# Mutating a minibinder against a MaoC family dehydratase domain

The target was a MaoC family dehydratase N-terminal domain-containing protein.

Target sequence: MDDPPRPQAPRYPAHPEETVLHPPPYHVEPEKIREFAAAVGETGAACHDEAAARALGHPGLLAPPTFLTVPAARAEDALLRRVGFAPEGLVHREQRIRLHRPVRAGDVLHPVVRLRQARPLAGRRVVTVTTEFWDAEGAPVGILDSTLLLPAGAQPARGHRHDTTAQEELA

Starting minibinder, 81 residues: MELDIRIRVRRDDDPDDDLKIHDKDDDDDDDDGKIRAIVRVRKGPLIVELEVTTDDDDDAYSGDYIIRHLMKLIVLLKRQL

Computed backbone of the complex, before any changes:
């Protein structure tokens, strides 16, 4: 026994508060709102036309109500990379979006992403992730919860970091 | 404002989740100020469920707008499945 195990905190968080990331702030850009709106078939003028959005009292384009999935996917990816879960074959089983106020172009969203649970299920792994979004004044904007299924054999990865474009289906 | 959207993909043979689903329920549309809708779409062995609860008087997103948005999202999800 040459090298003893490293004395460290538990490798697998038993409680969500043990793995928390604060990814960089997400700047809501008008072109991303247009791109997202087009991808989901949203035709509302306030999502595409700044003058229409301003006429309705918004300082910039109004994001569709499911827009938080865009910055949440980036935050989730960062969390999965931190804990070493390989993203290949990952499937979103469930998402819950609680929106406290609309998102508009020009918003700066401060994400806090937490691993809530990671447990085996019938040869797969179920991972639950919560991403909270706060504005620049510290007020809550919304919360996105994701339940992710990882394929059989998905373990903390050891350097199989690859392109994760397969997860951007909604964008 | 309070908008709560849930999107779930399950297999057709899953046991019913009646704890979460009382169908829909705004049959009276009283002044509770809440709208609740559930949409289910089948694609082969998979069912995509969308559930939304929102305040009726949301000035950014009317209830009709939210329903139409979710229906468009279902069409997109069906093409991916």

All structures and binding outcomes here were predicted by computation, and none came from an assay.

## p.Arg6Trp/p.Lys72Leu/p.Leu76Phe

On the binder's first strand, Arg6 lay against the target's like-charged Arg96. On its helix, Lys72 touched target Gly41 and formed a salt bridge with Glu42, while Leu76 met Val40.

This mutant's predicted binding was stronger than that of the starting design, so it became the working design. Trp6 rested on target Glu94 and Arg96, Leu72 on Gly41 and Glu42, and Phe76 on Ala39 and Val40. Binder Arg68 took over the salt bridge, though binder Tyr65 lost its hydrogen bond to Glu42. Less charge repulsion and more nonpolar contact may both have helped.

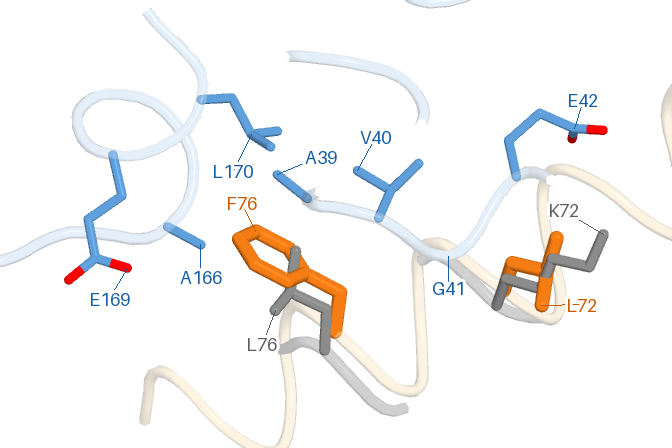
The p.Lys72Leu and p.Leu76Phe mutations near target Ala39, Val40, Gly41 and Glu42, with old side chains gray, new ones orange and target residues blue. Throughout, dashed lines are the polar contacts of just the one model drawn; only those that persist from model to model count as bonds in the text.

## p.Ile21Asn/p.Ala60Asn/p.Tyr61Ser

These mutations fell in binder loops. Ile21 had no lasting target contact, and Ala60 touched target Leu62 and Pro102. Tyr61 nestled among Leu62, Pro64, Pro65 and Pro102 and hydrogen-bonded to the backbone of Ala63.

The modelled grip on the target was far looser than before, with no reliable binding arrangement, and the working design stayed. Serine probably could not fill the proline-rich site that had held the tyrosine ring.

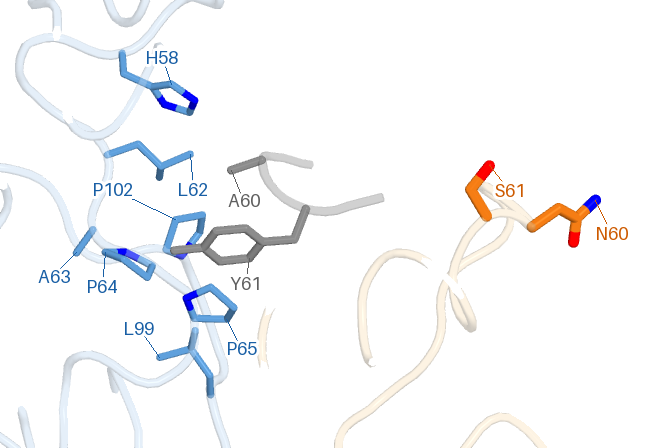
The p.Tyr61Ser and p.Ala60Asn mutations, overlaid on the earlier pose, near target Leu62, Pro64, Pro65 and Pro102.

## p.Met1Asn/p.Ile7Tyr/p.His69Ile

The binder's Met1 lay along target residues Leu99 to Pro102, and Ile7 paired backbones with Gln95. His69, on the binder helix, hydrogen-bonded to target Glu42 and Thr66 and touched Pro64 and Pro65.

The model suggested that this combination greatly hindered recognition of the target, and it was dropped. No dependable pose emerged. Isoleucine cannot make histidine's side-chain hydrogen bonds, which is one possible cause among the three changes.

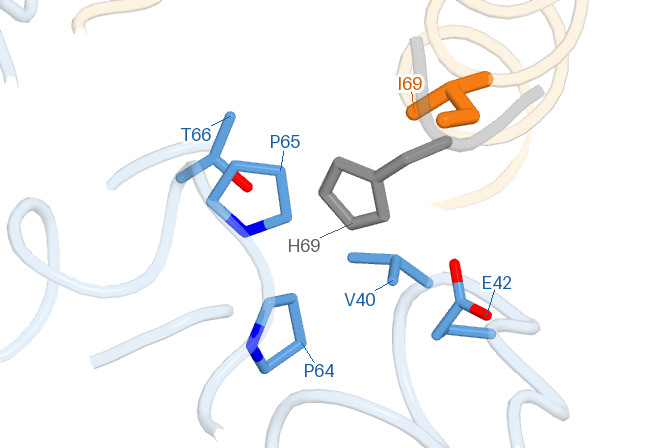
The p.His69Ile mutation, overlaid on the earlier pose, near target Glu42, Pro64, Pro65 and Thr66.

## p.Ile5Leu/p.Ile7Ala/p.Leu19Phe

Binder Ile5 and Ile7 formed backbone hydrogen bonds with target Ile97 and Gln95, joining the two proteins' strands. Leu19, in a loop, had no regular partner on the target.

Computed binding was much weaker than that of the working design, which was retained. The mutant's position was uncertain. Beta-branched side chains such as isoleucine favor strands, so removing two may have unsettled the pairing.

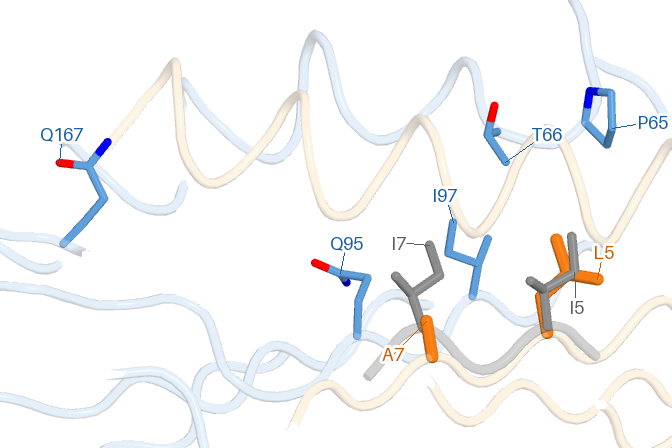
The p.Ile5Leu and p.Ile7Ala mutations near target Pro65, Gln95 and Ile97.

## p.Met1Trp/p.Glu2His/p.Tyr65Met

At the binder's tip, Met1 covered target Leu99 to Pro102, and Glu2 hydrogen-bonded to His100. Helical Tyr65 leaned on target Glu42 and Pro65.

The predicted hold on the target was much looser, and the mutant was set aside without a credible docking arrangement. Tryptophan may have been too bulky at the tip, though replacing Glu2 or the Tyr65 ring could also have been responsible.

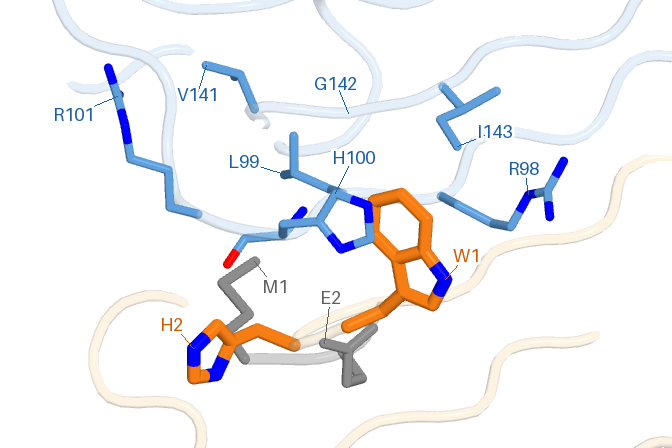
The p.Met1Trp and p.Glu2His mutations, overlaid on the earlier pose, near target Leu99, His100 and Arg101.

## p.Leu3Ser/p.Arg8Gln/p.Gln80Phe

On the binder strand, Leu3 touched target Pro65 and Leu99 and paired with the latter's backbone, while Arg8 made a salt bridge with Glu94. Gln80, on the helix, grazed target Glu169.

In the model these mutations sharply impaired recognition, leaving no trustworthy pose, so none was kept. Losing a nonpolar contact and a charge pair along the same strand plausibly weakened its attachment.

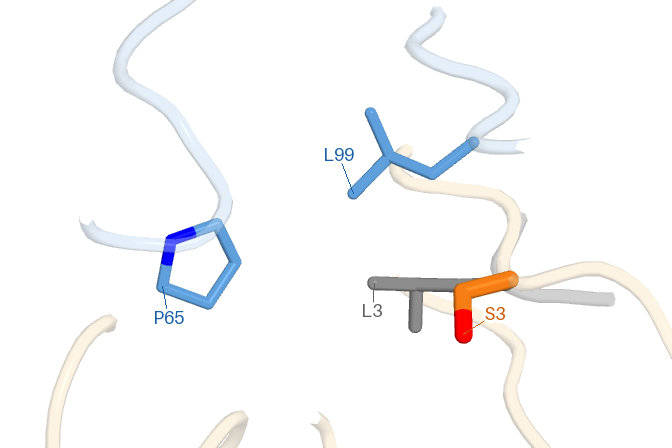
The p.Leu3Ser mutation near target Pro65 and Leu99.

## p.Ile5Phe/p.Tyr61Arg/p.Leu72Met

Binder Ile5 paired with target Ile97, Tyr61 occupied the site around Pro64, Pro65 and Pro102, and Leu72 sat against Gly41 and Glu42.

This mutant was expected to bind far more weakly than the working design and was rejected. It could not be placed with confidence. A flexible, charged arginine seemed ill suited to the largely nonpolar tyrosine site, and phenylalanine may have crowded the strand.

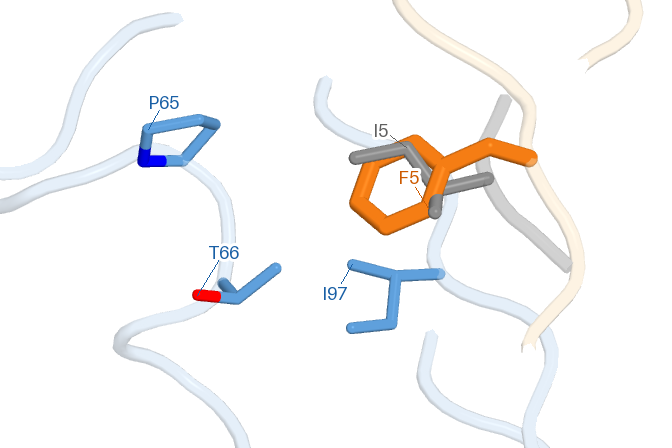
The p.Ile5Phe mutation near target Pro65, Thr66 and Ile97.

## p.Leu3Met/p.Val9Ile/p.Asp17Pro

Binder Leu3 contacted target Pro65 and Leu99. Further along the strand, Val9 paired backbones with target Arg93, which also formed a salt bridge with Asp17 in a binder loop.

The computed grip was tighter than before, making this the working design. Met3 kept the Pro65 contact and the backbone pairing with Leu99. Ile9 added hydrogen bonding from its backbone to Arg93, and binder Ile5 now reached Pro65, while Pro17 gave up the salt bridge. A better-seated strand may have outweighed that loss.

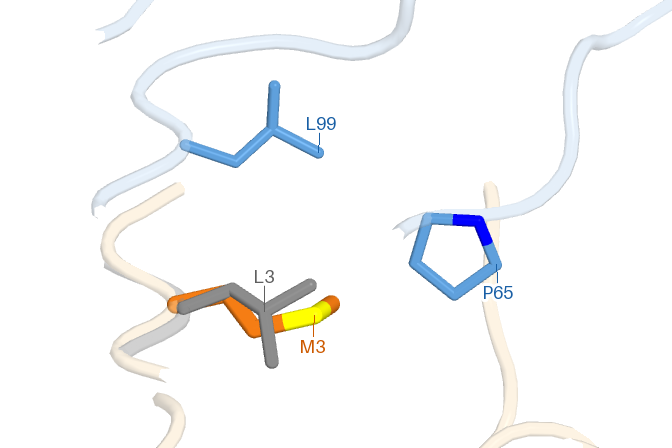
The p.Leu3Met mutation near target Pro65 and Leu99.

## p.Asp4Asn/p.Arg10Tyr/p.Thr53Ile

On the binder's first strand, Asp4 formed a salt bridge with target Arg96, and Arg10 only brushed Arg93. Thr53, on the third strand, had no persistent target contact.

The model indicated enhanced recognition of the target, and all three mutations were carried forward. Asn4 hydrogen-bonded to Arg96 and Tyr10 lay against Arg93, although binder Trp6 lost touch with Glu94. Ile53 remained clear of the target. Placing a ring instead of another positive charge beside Arg93 may have helped, as may isoleucine's preference for strands.

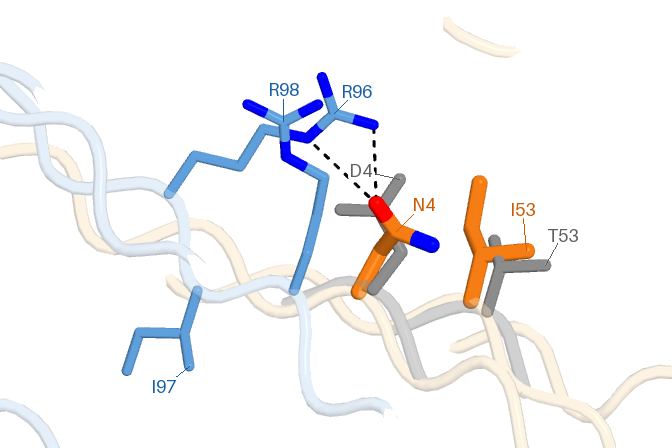
The p.Asp4Asn and p.Thr53Ile mutations, shown with target Arg96, Ile97 and Arg98.

## p.Asn4Lys/p.Asp14Ser/p.His69Ser

Binder Asn4 hydrogen-bonded to target Arg96, and Asp14, in a loop, made a salt bridge with Arg124. His69 linked the binder helix to target Glu42 and Thr66.

Predicted binding fell far below that of the working design, which stood. No clear pose was found. Lysine would bring a like charge toward Arg96, while the serines would remove a charge pair and probably fall short of histidine's partners.

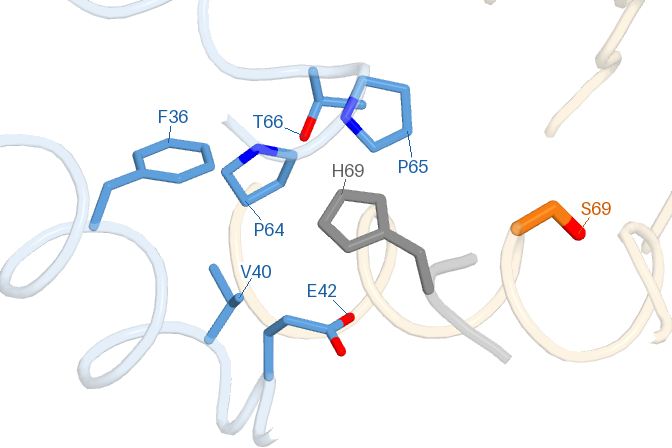
The p.His69Ser mutation, overlaid on the earlier pose, near target Glu42, Pro64, Pro65 and Thr66.

## p.Met3Phe/p.Tyr65Arg/p.Arg79Asn

Binder Met3 sat against target Pro65 and Leu99. On the binder helix, Tyr65 touched target Glu42 and Pro65, and Arg79 skimmed Ala39.

The modelled grip loosened greatly, with no convincing placement, and the mutant was discarded. A rigid ring at position 3 may not have fitted where leucine and methionine had, or the loss of the Tyr65 ring may have mattered.

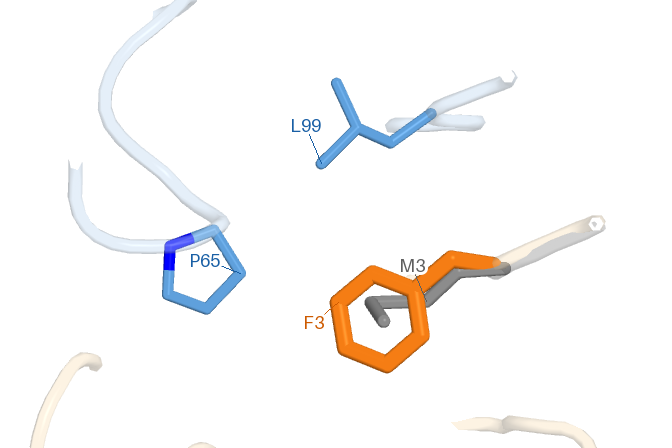
The p.Met3Phe mutation near target Pro65 and Leu99.

## p.Tyr61Leu

This lone mutation replaced the binder tyrosine that lay among target Leu62, Pro64, Pro65 and Pro102 and hydrogen-bonded to the Ala63 backbone.

The model suggested that it severely hindered recognition, leaving the pose unresolved, so Tyr61 stayed. Here the effect belonged to one residue, and a nonpolar side chain alone was evidently not enough. Like serine and arginine, leucine lacks an aromatic ring with a hydroxyl at its tip, which probably let tyrosine both stack on prolines and bond to the backbone.

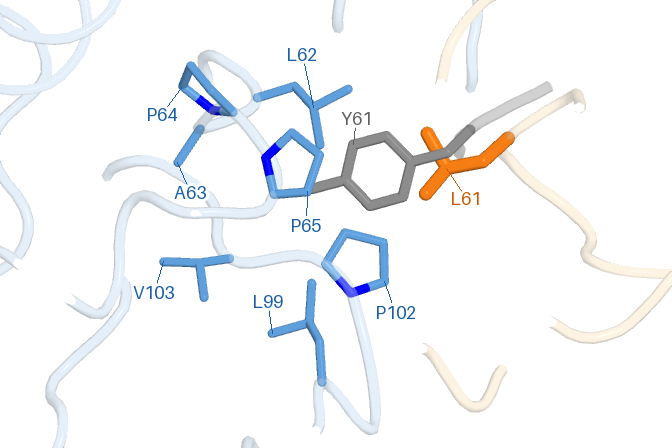
The p.Tyr61Leu mutation near target Leu62, Ala63, Pro64, Pro65 and Pro102.

## p.Leu50Ala

Leu50 belonged to the binder's third strand and made no sustained contact with the target.

The mutant's computed binding was stronger than that of the working design, which it replaced. Ala50 did not reach the target either, and binder Tyr65 lost contact with target Pro65. These contacts did not explain the gain, though a small adjustment within the binder's fold was possible.

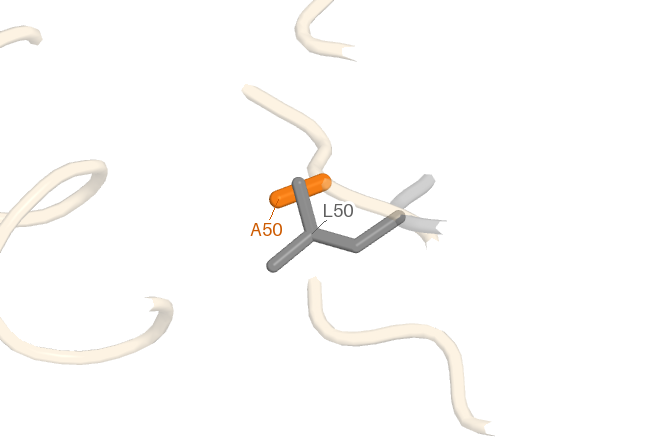
The p.Leu50Ala mutation, with no target residue close enough to be drawn.

## p.Met1Phe/p.Ala60Val/p.Arg79Ala

Binder Met1 ran along target Leu99 to Pro102, Ala60 touched Pro102, and Arg79 by now had no stable target contact.

The predicted grip was hardly tighter or looser than before, and the working design was unchanged. Phe1 kept methionine's partners, and Ala79 stayed off the target. Val60 added contacts with target His58 and Leu62, but binder Tyr61 lost Pro102, so gains and losses may have cancelled.

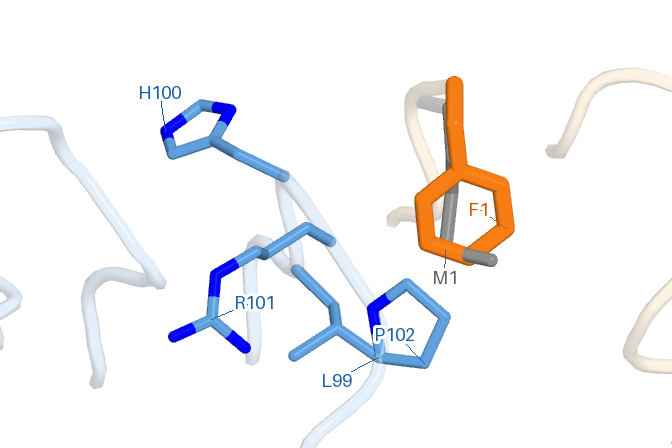
The p.Met1Phe mutation near target Leu99, His100, Arg101 and Pro102.

## p.Ile5Leu/p.Arg8Tyr/p.His69Tyr

Binder Ile5 touched target Pro65 and paired with Ile97, Arg8 formed a salt bridge with Glu94, and His69 hydrogen-bonded to Glu42 and Thr66.

According to the model, recognition suffered greatly, and the mutant was not adopted. The binder took up a different pose, with Leu5 paired to target Gln95 instead of Ile97 and Tyr8 off the target. Tyr69 touched target Phe36, Val40 and Thr66 and hydrogen-bonded to Thr69 and Gln95. These new contacts apparently could not make up for the shifted strand and the lost links to Glu42 and Glu94.

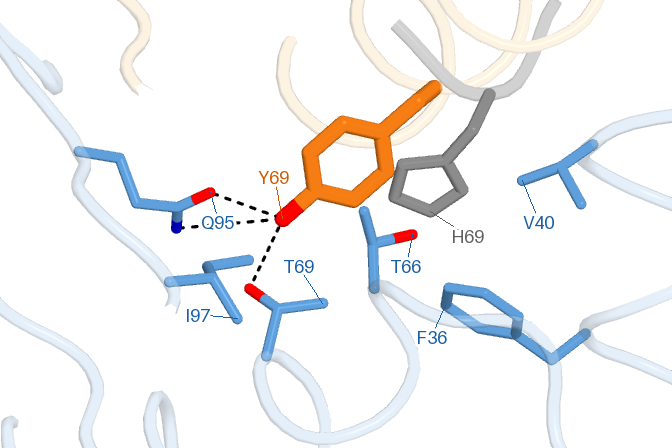
The p.His69Tyr mutation, with the old binder overlaid on the new pose, near target Phe36, Val40, Thr66, Thr69 and Gln95.

## p.Lys20Arg/p.Leu73Ile/p.Phe76Val

Lys20, in a binder loop, had no consistent target contact. On the helix, Leu73 met target Thr66, and Phe76 spanned Ala39, Val40 and Leu170.

Binding was predicted to be much weaker than that of the working design, and these mutations were left out. Neither Arg20 nor Ile73 engaged the target, and Val76 retained only Val40. Binder Leu72 gained contact with Val40, but Met3 lost Pro65 and His69 lost its hydrogen bond to Glu42. The beta-branched replacements, less suited to a helix, probably covered this surface poorly.

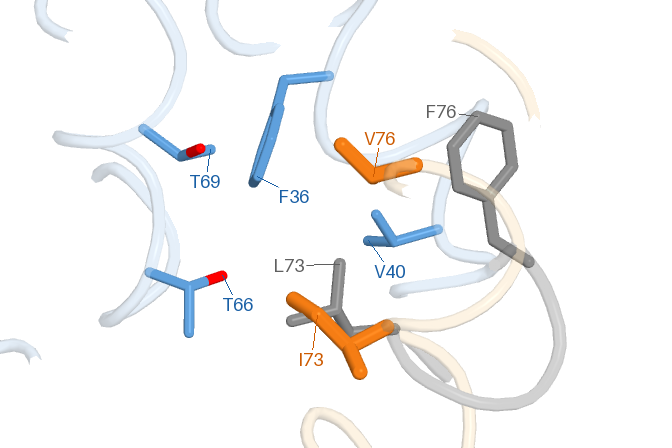
The p.Phe76Val and p.Leu73Ile mutations, with the old binder overlaid on the new pose, near target Phe36, Val40 and Thr66.

## The final design and what the target favored

The best design overall carried p.Leu3Met/p.Asp4Asn/p.Arg6Trp/p.Val9Ile/p.Arg10Tyr/p.Asp17Pro/p.Leu50Ala/p.Thr53Ile/p.Lys72Leu/p.Leu76Phe. Its predicted binding was far stronger than that of the start, and its interface was modelled with confidence.

Final sequence: MEMNIWIRIYRDDDPDPDLKIHDKDDDDDDDDGKIRAIVRVRKGPLIVEAEVITDDDDDAYSGDYIIRHLMLLIVFLKRQL

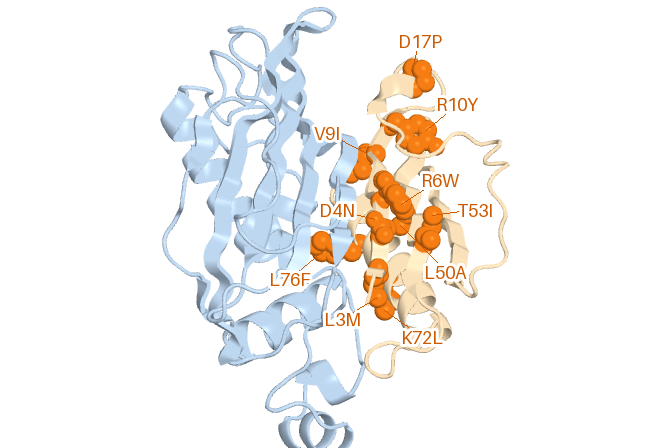
The final complex, with the target pale blue, the binder pale orange and side chains that differed from the start as orange spheres.

The predictions favored a binder strand whose positions 3, 5, 7 and 9 paired with target Leu99, Ile97, Gln95 and Arg93. Methionine or leucine suited position 3, and isoleucine the others. Neutral Asn4 and Trp6 faced target Arg96, while binder Arg8 complemented Glu94, and Asp14 and Asp16 met Arg93. At the binder's tip, methionine or phenylalanine covered target Leu99 to Pro102.

The clearest preference was for binder Tyr61 in the target's proline-rich site, where leucine alone sharply reduced predicted binding. On the helix, the predictions favored His69 bonded to target Glu42 and Thr66, Tyr65 and Arg68 beside Glu42, and nonpolar Leu72, Leu73 and Phe76 over Gly41, Thr66 and Val40.

Most of these preferences came from grouped mutations and so remained tentative. With that caution, the predictions argued against replacing binder Tyr61, Tyr65, His69 or the strand isoleucines, shrinking Phe76, or placing positive charge beside target Arg96.